# Tuning a helical minibinder against a Vibrio aldolase

The target was 2,4-dihydroxyhept-2-ene-1,7-dioic acid aldolase from Vibrio, possibly just one domain of it. Its site was a largely helical surface with adjoining loops, mixing charged and aromatic side chains.

Target sequence: MGPFATETIIQSEHASKYLTVLCRHFARKVDAKWNETSGTVYFPVGVTTMTVSDEANLLTIQCVSDTKQQLEHQKLIISEHIDTYSRRETIEVCWSND

Starting binder, 66 residues: SEELRRELMSMLGRSAKGAFRAARRIVRKHDIDDDEIIDDILDIPFGGPLAGYAVIQRILEAVDNQ

In silico complex, binder last:
């Protein structure tokens, strides 16, 4: 039984930008805290944390939810937002629990 | 520009998900690079029946200011 967790790792030279725009966007609707290398977003359906390694151009996104259904909902939210912001590059979001 | 306006007007009457997908496609097709517009598009499913109209107005304004 929960909590249920997953992660995705995105390799992009724009990793820091994605952390910033995602956290700033979500802060319009929910509680979110971030700096240049890390961020946390508190959704009704769970908690998402993000970490950037500028040296490796990596954005690590981890999601935790109380139920499987909530976790899948959180994954869809993150995937759609990444896809929408990644206008000039192709990013496939692959989650560890897929 | 007339093609863009026609495409944007087609968003009226779509479901929230349909409007979101159409707006995303239109922004990509026309290479509209504005983070505020992207923020508004992502909010369409949460904004009720008038959210699509508000997004149309903002996209038209961005294009007209070029």
């Amino acid at each position: 039984m929960g909590p249920f967790a997953t992660e995705t790792i995105i390799q992009s030279e724009h990793a820091s930008k994605y952390l910033t725009v995602l956290c700033r966007h979500f802060a319009r609707k929910v509680d979110a805290k971030w700096n240049e290398t890390s961020g946390t977003v508190y959704f009704p359906v769970g908690v998402t944390t993000m970490t950037v390694s500028d040296e490796a151009n990596l954005l690590t996104i981890q999601c935790v939810s109380d139920t499987k259904q909530q976790l899948e909902h959180q994954k869809l939210i993150i995937s759609e937002h990444i896809d929408t912001y990644s206008r000039r590059e192709t990013i496939e979001v692959c989650w560890s629990n897929d | 520009s007339e093609e863009l306006r026609r495409e944007l007007m087609s968003m009226l009457g779509r479901s929230a998900k349909g409007a979101f997908r159409a707006a995303r496609r239109i922004v990509r097709k026309h290479d509209i690079d504005d983070d505020e517009i992207i923020d508004d598009i992502l909010d369409i499913p949460f904004g009720g029946p008038l959210a699509g109209y508000a997004v149309i107005q903002r996209i038209l304004e961005a294009v007209d200011n070029q």

However plausible, the structures and binding effects described here were computed, not measured. Each mutant was made from the best design so far, the incumbent, and compared with it.

## The acidic and basic patches and the ground between

The first mutant combined two binder replacements, arginine 28 to isoleucine and aspartate 33 to arginine. Arg28, in helix 1, had formed a salt bridge with the target's Asp83 and hydrogen-bonded to its backbone, while Asp33, in the following loop, had paired with the target's Arg87 and Arg88. Introduced together, they were a predicted setback for binding. No reliable pose emerged. Lost charge pairing and repulsion between arginines were both plausible causes, but could not be separated.

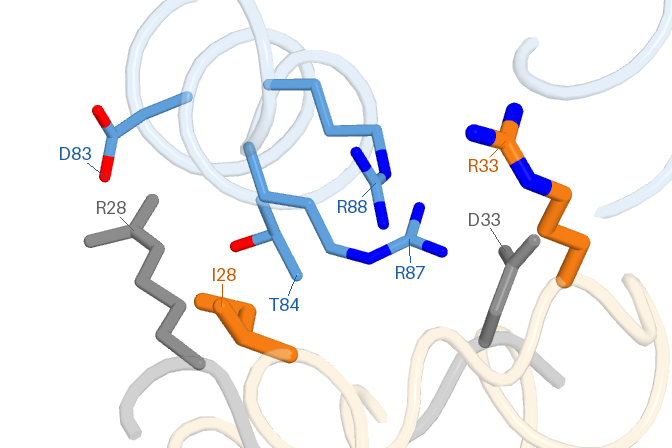
Arginine 28 to isoleucine and aspartate 33 to arginine by target Asp83, Thr84, Arg87 and Arg88, with old side chains gray, new ones orange and target residues blue. Only one of the repeated predictions is pictured each time, with dashes for its possible hydrogen bonds; the text follows the consensus of the predictions, so the two can differ.

Next came leucine 42 to glutamate, in binder helix 2, where the leucine had rested against the target's His25, His81, Thr84 and Tyr85. Modelled binding deteriorated. The complex could not be placed with confidence, probably because a carboxylate is costly to bury among those rings.

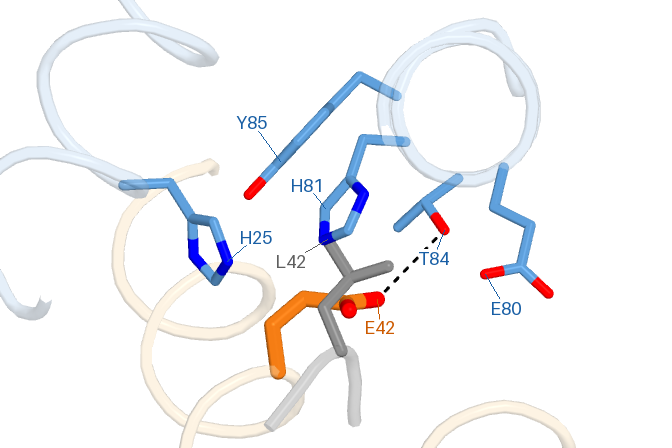
Leucine 42 to glutamate among target His25, Glu80, His81, Thr84 and Tyr85.

Farther along that helix, glycine 47 to aspartate altered a residue with no persistent target contact. Predicted recognition of the target was improved over the incumbent. Asp47 formed a salt bridge with the target's Lys29, which lost its contacts with binder Asp43 and Phe46. The aspartate apparently offered the lysine a better placed partner, and it was carried forward.

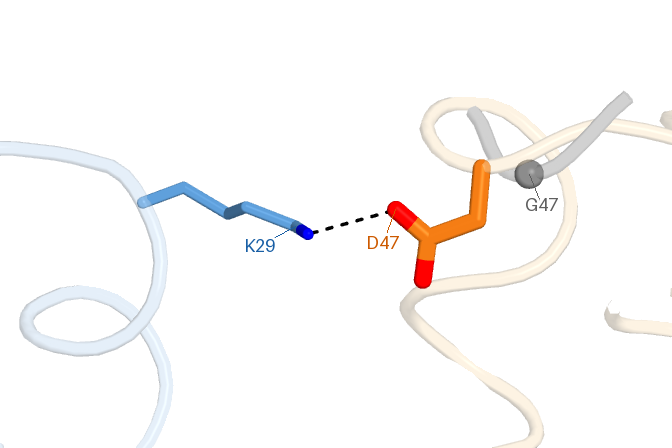
Glycine 47 to aspartate beside target Lys29.

The following mutant joined aspartate 39 to serine with proline 49 to tyrosine, both in helix 2. Asp39 had paired with the target's Arg24 and Arg28 and hydrogen-bonded to its His25 and Tyr85; Pro49 had made no lasting contact. The pair was a large predicted improvement for binding, and both were kept.

Ser39 lay against His25 and retained the bond to Tyr85, whereas Tyr49 found no steady partner. Binder Phe20 and Val27 gained packing on the target's His81 and Thr84, respectively, and binder Arg24 lost its salt bridge to Glu80. Serine may have fitted more easily, or removing proline may have steadied the helix; neither replacement was tested alone.

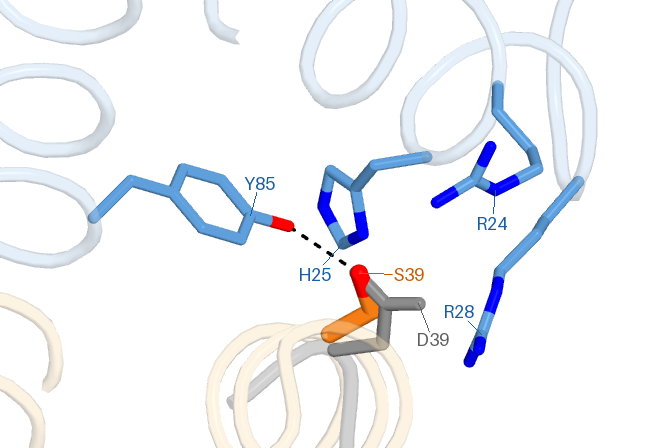
Aspartate 39 to serine near target Arg24, His25, Arg28 and Tyr85.

## Around the target's Glu80 and Tyr85

In helix 1, phenylalanine 20 to tyrosine modified a ring that had leaned on the target's Glu80 and His81. Computed binding deteriorated sharply. The new hydroxyl group brought a hydrogen bond to Glu80, and binder Arg24 regained its salt bridge there. However, the ring's packing disappeared, as did that of binder Val27 on the target's Thr84 and the bond from binder Arg28 to the Asp83 backbone. The polar gains seemed poor compensation for a shifted helix.

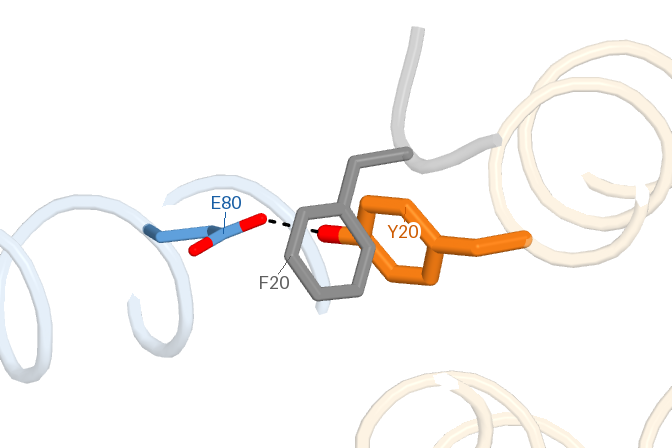
Phenylalanine 20 to tyrosine at target Glu80, with the old binder laid onto the new pose.

Serine 39 to alanine was then combined with aspartate 40 to proline. The serine had touched the target's His25 and bonded to Tyr85, and the aspartate had paired with the target's Arg28. Predicted recognition was far poorer than in the incumbent, with no dependable pose. Both polar groups were gone and proline tends to disrupt a helix, so either replacement could have been responsible.

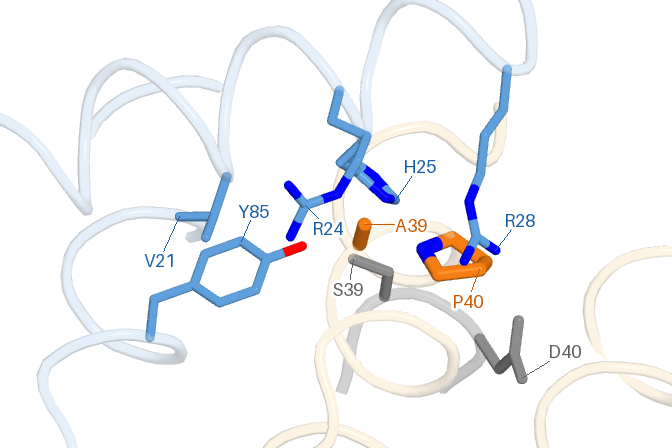
Serine 39 to alanine and aspartate 40 to proline, laid onto the earlier pose near target Arg24, His25, Arg28 and Tyr85.

Phenylalanine 20 to tyrosine returned, now with arginine 21 to serine. Besides the ring's packing on the target's Glu80 and His81, the incumbent had only a glancing contact between Arg21 and Glu80. This combination was a predicted setback. Tyr20 bonded to and packed against Glu80 but lacked the His81 contact, Ser21 had no steady partner, and neighbouring contacts shifted as they had with tyrosine alone. The penalty was milder this time, perhaps because serine left the ring more room.

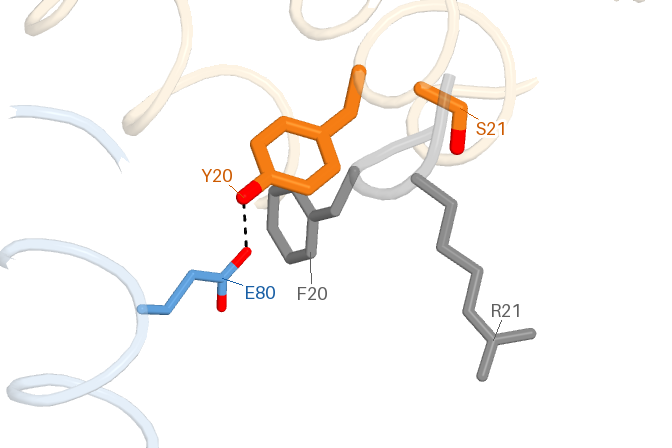
Phenylalanine 20 to tyrosine and arginine 21 to serine at target Glu80, with the old binder laid onto the new pose.

## The binder's loop and second helix

Aspartate 33 to glutamate lengthened the loop residue that, in this incumbent, paired with the target's Arg87. Modelled binding deteriorated. The salt bridge gave way to a backbone hydrogen bond with the same arginine. Since the charge was unchanged, the extra methylene probably put the carboxylate out of position.

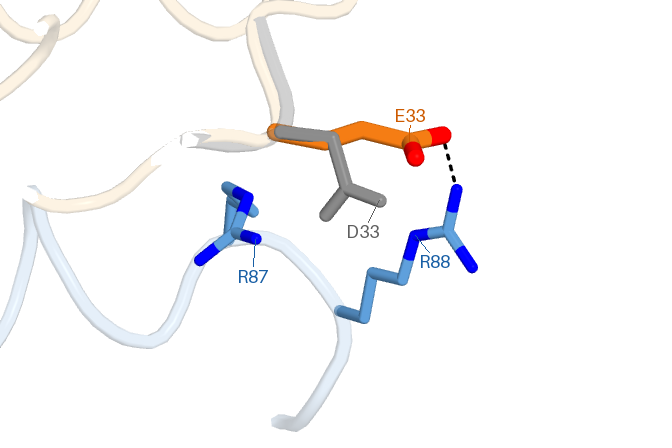
Aspartate 33 to glutamate beside target Arg87 and Arg88.

Aspartate 47 to leucine replaced the binder's salt-bridge partner for the target's Lys29. Recognition was predicted to be much poorer than in the incumbent, and the docking became uncertain. As with the earlier glycine, there was no charge to meet the lysine, which suggested that the carboxylate itself mattered.

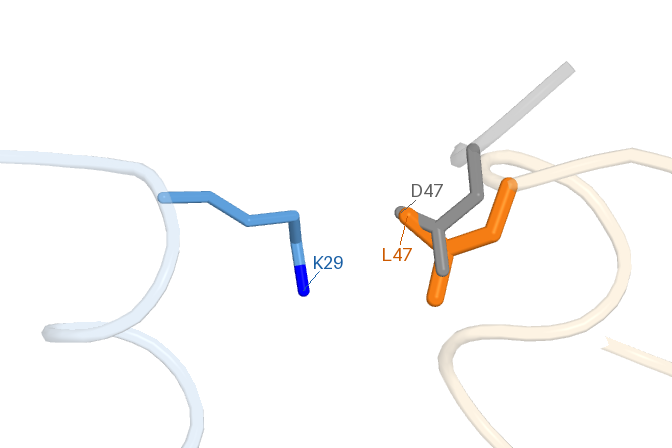
Aspartate 47 to leucine beside target Lys29.

Leucine 42 to serine shrank a side chain that by now sat on the target's His81, Thr84 and Tyr85. It was a major predicted setback for binding. No convincing pose was found; a small polar residue presumably left this patch unfilled.

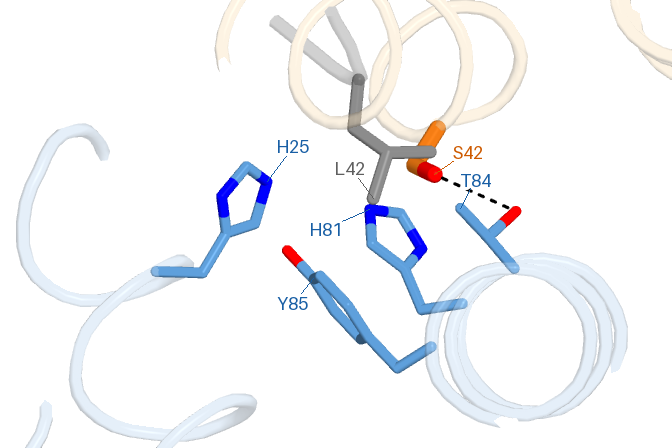
Leucine 42 to serine among target His25, His81, Thr84 and Tyr85.

Leucine 42 to valine put a shorter hydrophobic residue in place of the one covering that same patch. Computed binding deteriorated greatly. Val42 touched only the target's His25, and although binder Ser39 gained a hydrogen bond to that histidine, binder Val27 left the target's Thr84. Taken with glutamate and serine, this implied that the position needed leucine's reach as well as its nonpolar character.

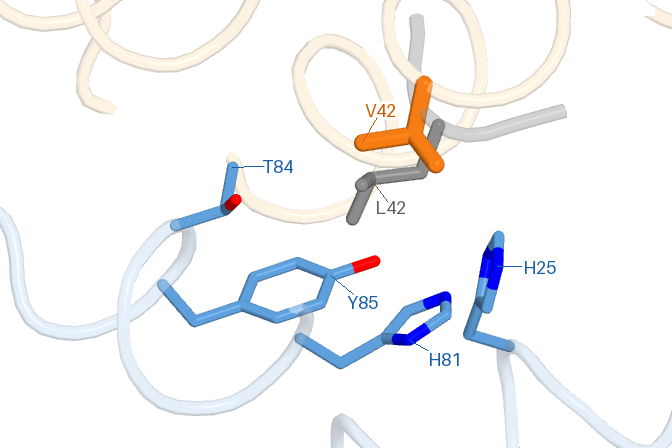
Leucine 42 to valine among target His25, His81, Thr84 and Tyr85.

Serine 39 to glutamine enlarged the residue that lay against the target's His25 and bonded to Tyr85. Predicted recognition fell far below the incumbent's, and the binder had no well-defined placement. Glutamine can also form hydrogen bonds, so its length was the likelier difficulty.

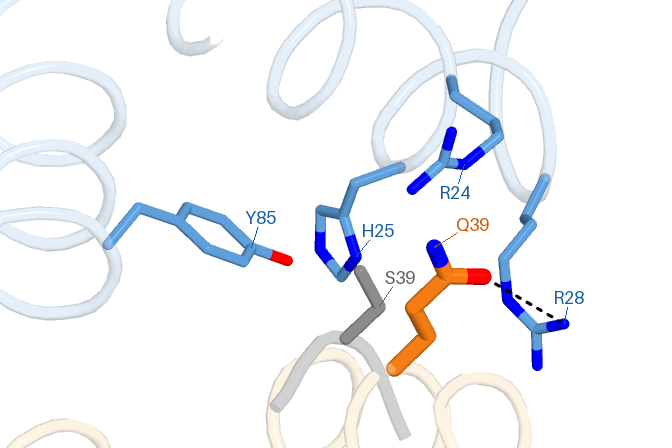
Serine 39 to glutamine near target Arg24, His25, Arg28 and Tyr85.

## The first helix and the target's Arg87 loop

Arginine 21 to lysine conserved the charge of a binder residue that only brushed the target's Glu80. It was a predicted setback for binding. Lys21 made no persistent contact. Arginine's longer reach may have helped, though so faint an interaction explained little.

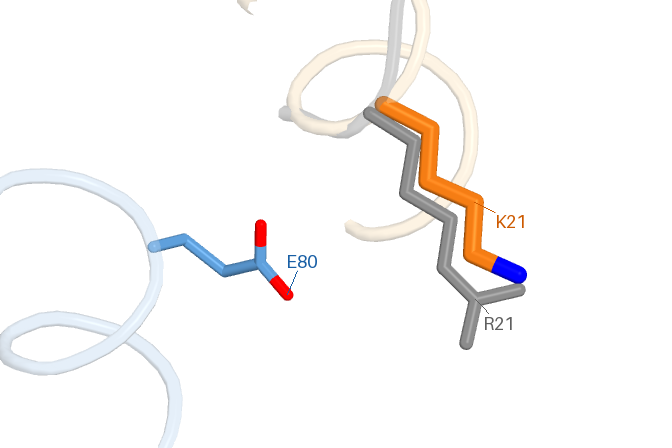
Arginine 21 to lysine near target Glu80.

Isoleucine 38 to arginine changed a helix 2 residue that had packed against the target's Tyr85 and Arg87. Modelled binding deteriorated severely, and no trustworthy pose remained. The replacement probably both spoiled nonpolar packing and set a positive charge beside Arg87.

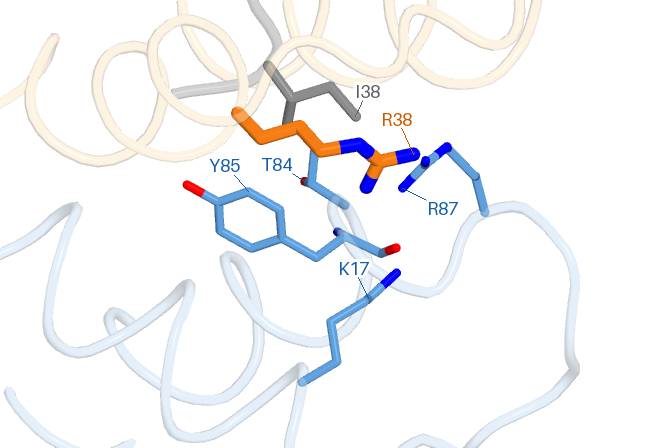
Isoleucine 38 to arginine, laid onto the earlier pose near target Lys17, Thr84, Tyr85 and Arg87.

Alanine 23 to leucine added bulk in helix 1, where the alanine had just grazed the target's Thr84. Predicted recognition was far poorer than in the incumbent. Leu23 gained no stable contact, and a backbone hydrogen bond between binder Ile32 and the target's Arg87 vanished. The leucine may have disturbed the binder's own packing, but the contacts did not establish this.

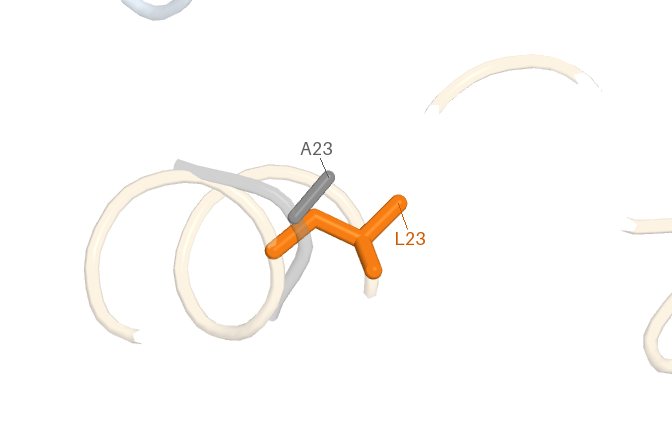
Alanine 23 to leucine, with no target residue close enough to be drawn.

Near the start of that helix, glutamate 7 to leucine replaced a residue with no steady hold on the target. It was a large predicted improvement for binding and was retained. Leu7 had no steady target contact either, but binder Arg6 and Met9 gained backbone hydrogen bonds with the target's Gln69 and His73, respectively, and Met9 packed on Gln69. Binder Arg28 lost its packing on the target's Arg87. The benefit looked indirect, perhaps from settling this end of the helix against the target.

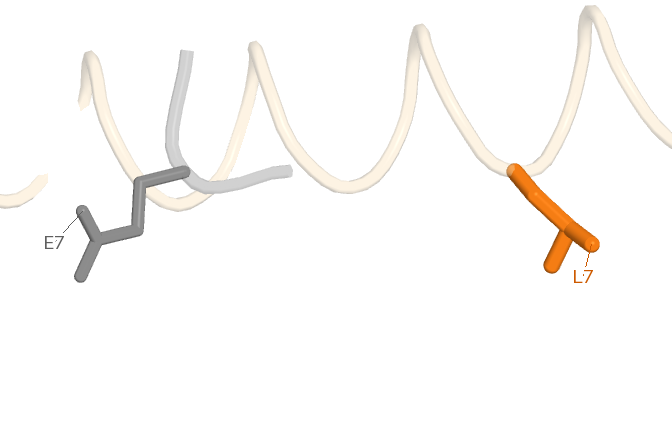
Glutamate 7 to leucine, with the old binder laid onto the new pose and no target residue close enough to be drawn.

Aspartate 33 to phenylalanine replaced the loop residue that now bridged the target's Arg87 and Arg88. Computed binding deteriorated steeply, with no credible pose. Aromatic rings can stack on arginine, but here that apparently could not substitute for a short acidic side chain.

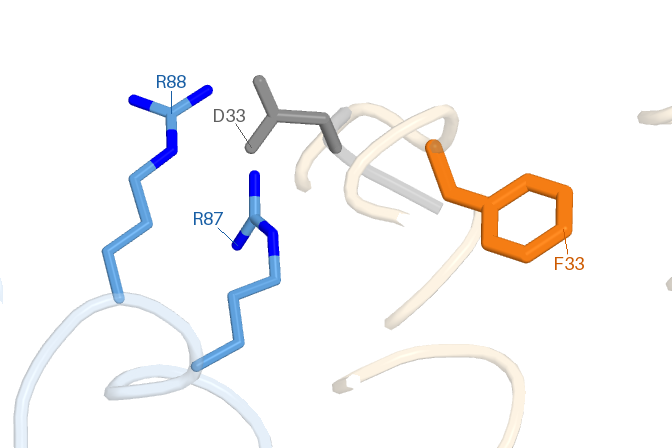
Aspartate 33 to phenylalanine beside target Arg87 and Arg88.

## What this surface asks of a binder

The best design carried glutamate 7 to leucine, aspartate 39 to serine, glycine 47 to aspartate and proline 49 to tyrosine. Its predicted binding was far better than at the start, and its interface was modelled with confidence.

Final sequence: SEELRRLLMSMLGRSAKGAFRAARRIVRKHDIDDDEIISDILDIPFDGYLAGYAVIQRILEAVDNQ

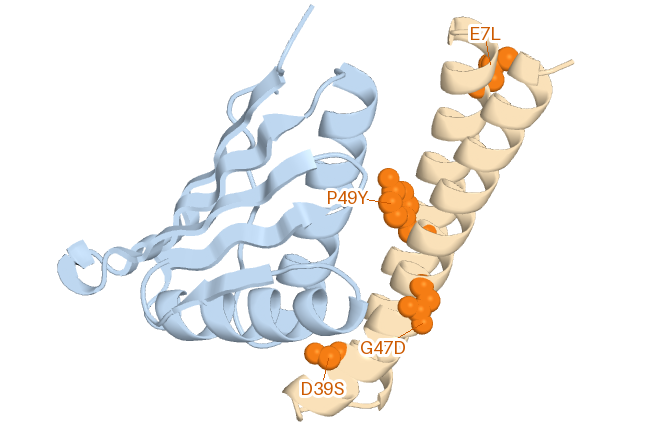
The final complex, with the target pale blue, the binder pale orange and side chains that differ from the start as orange spheres.

The predictions favored a nonpolar centre, with binder Leu42 on the target's His81, Thr84 and Tyr85, Ile38 on Tyr85 and Arg87, and Phe20 on Ile77, Glu80 and His81. Beside it, a small polar Ser39 suited the target's His25 and Tyr85. In the final model, binder Phe46, Tyr49, Leu50 and Tyr53 extended the packing toward the target's Phe26, His73 and Pro44, though none was tested alone.

Around that centre, they favored matched charges: binder Asp33 for the target's Arg87 and Arg88, Asp47 for Lys29, further helix 2 acids for the target's Arg24 and Arg28, and helix 1 arginines for Glu80 and Asp83. Away from direct contact, they preferred leucine at binder position 7 and alanine at 23.

They argued against charging or shortening the binder's central hydrophobic residues, enlarging positions 23 or 39, and giving up the aspartates at 33 or 47. Even tyrosine for Phe20, glutamate for Asp33 and lysine for Arg21 weakened predicted binding, so shape and reach appeared to matter alongside chemical class.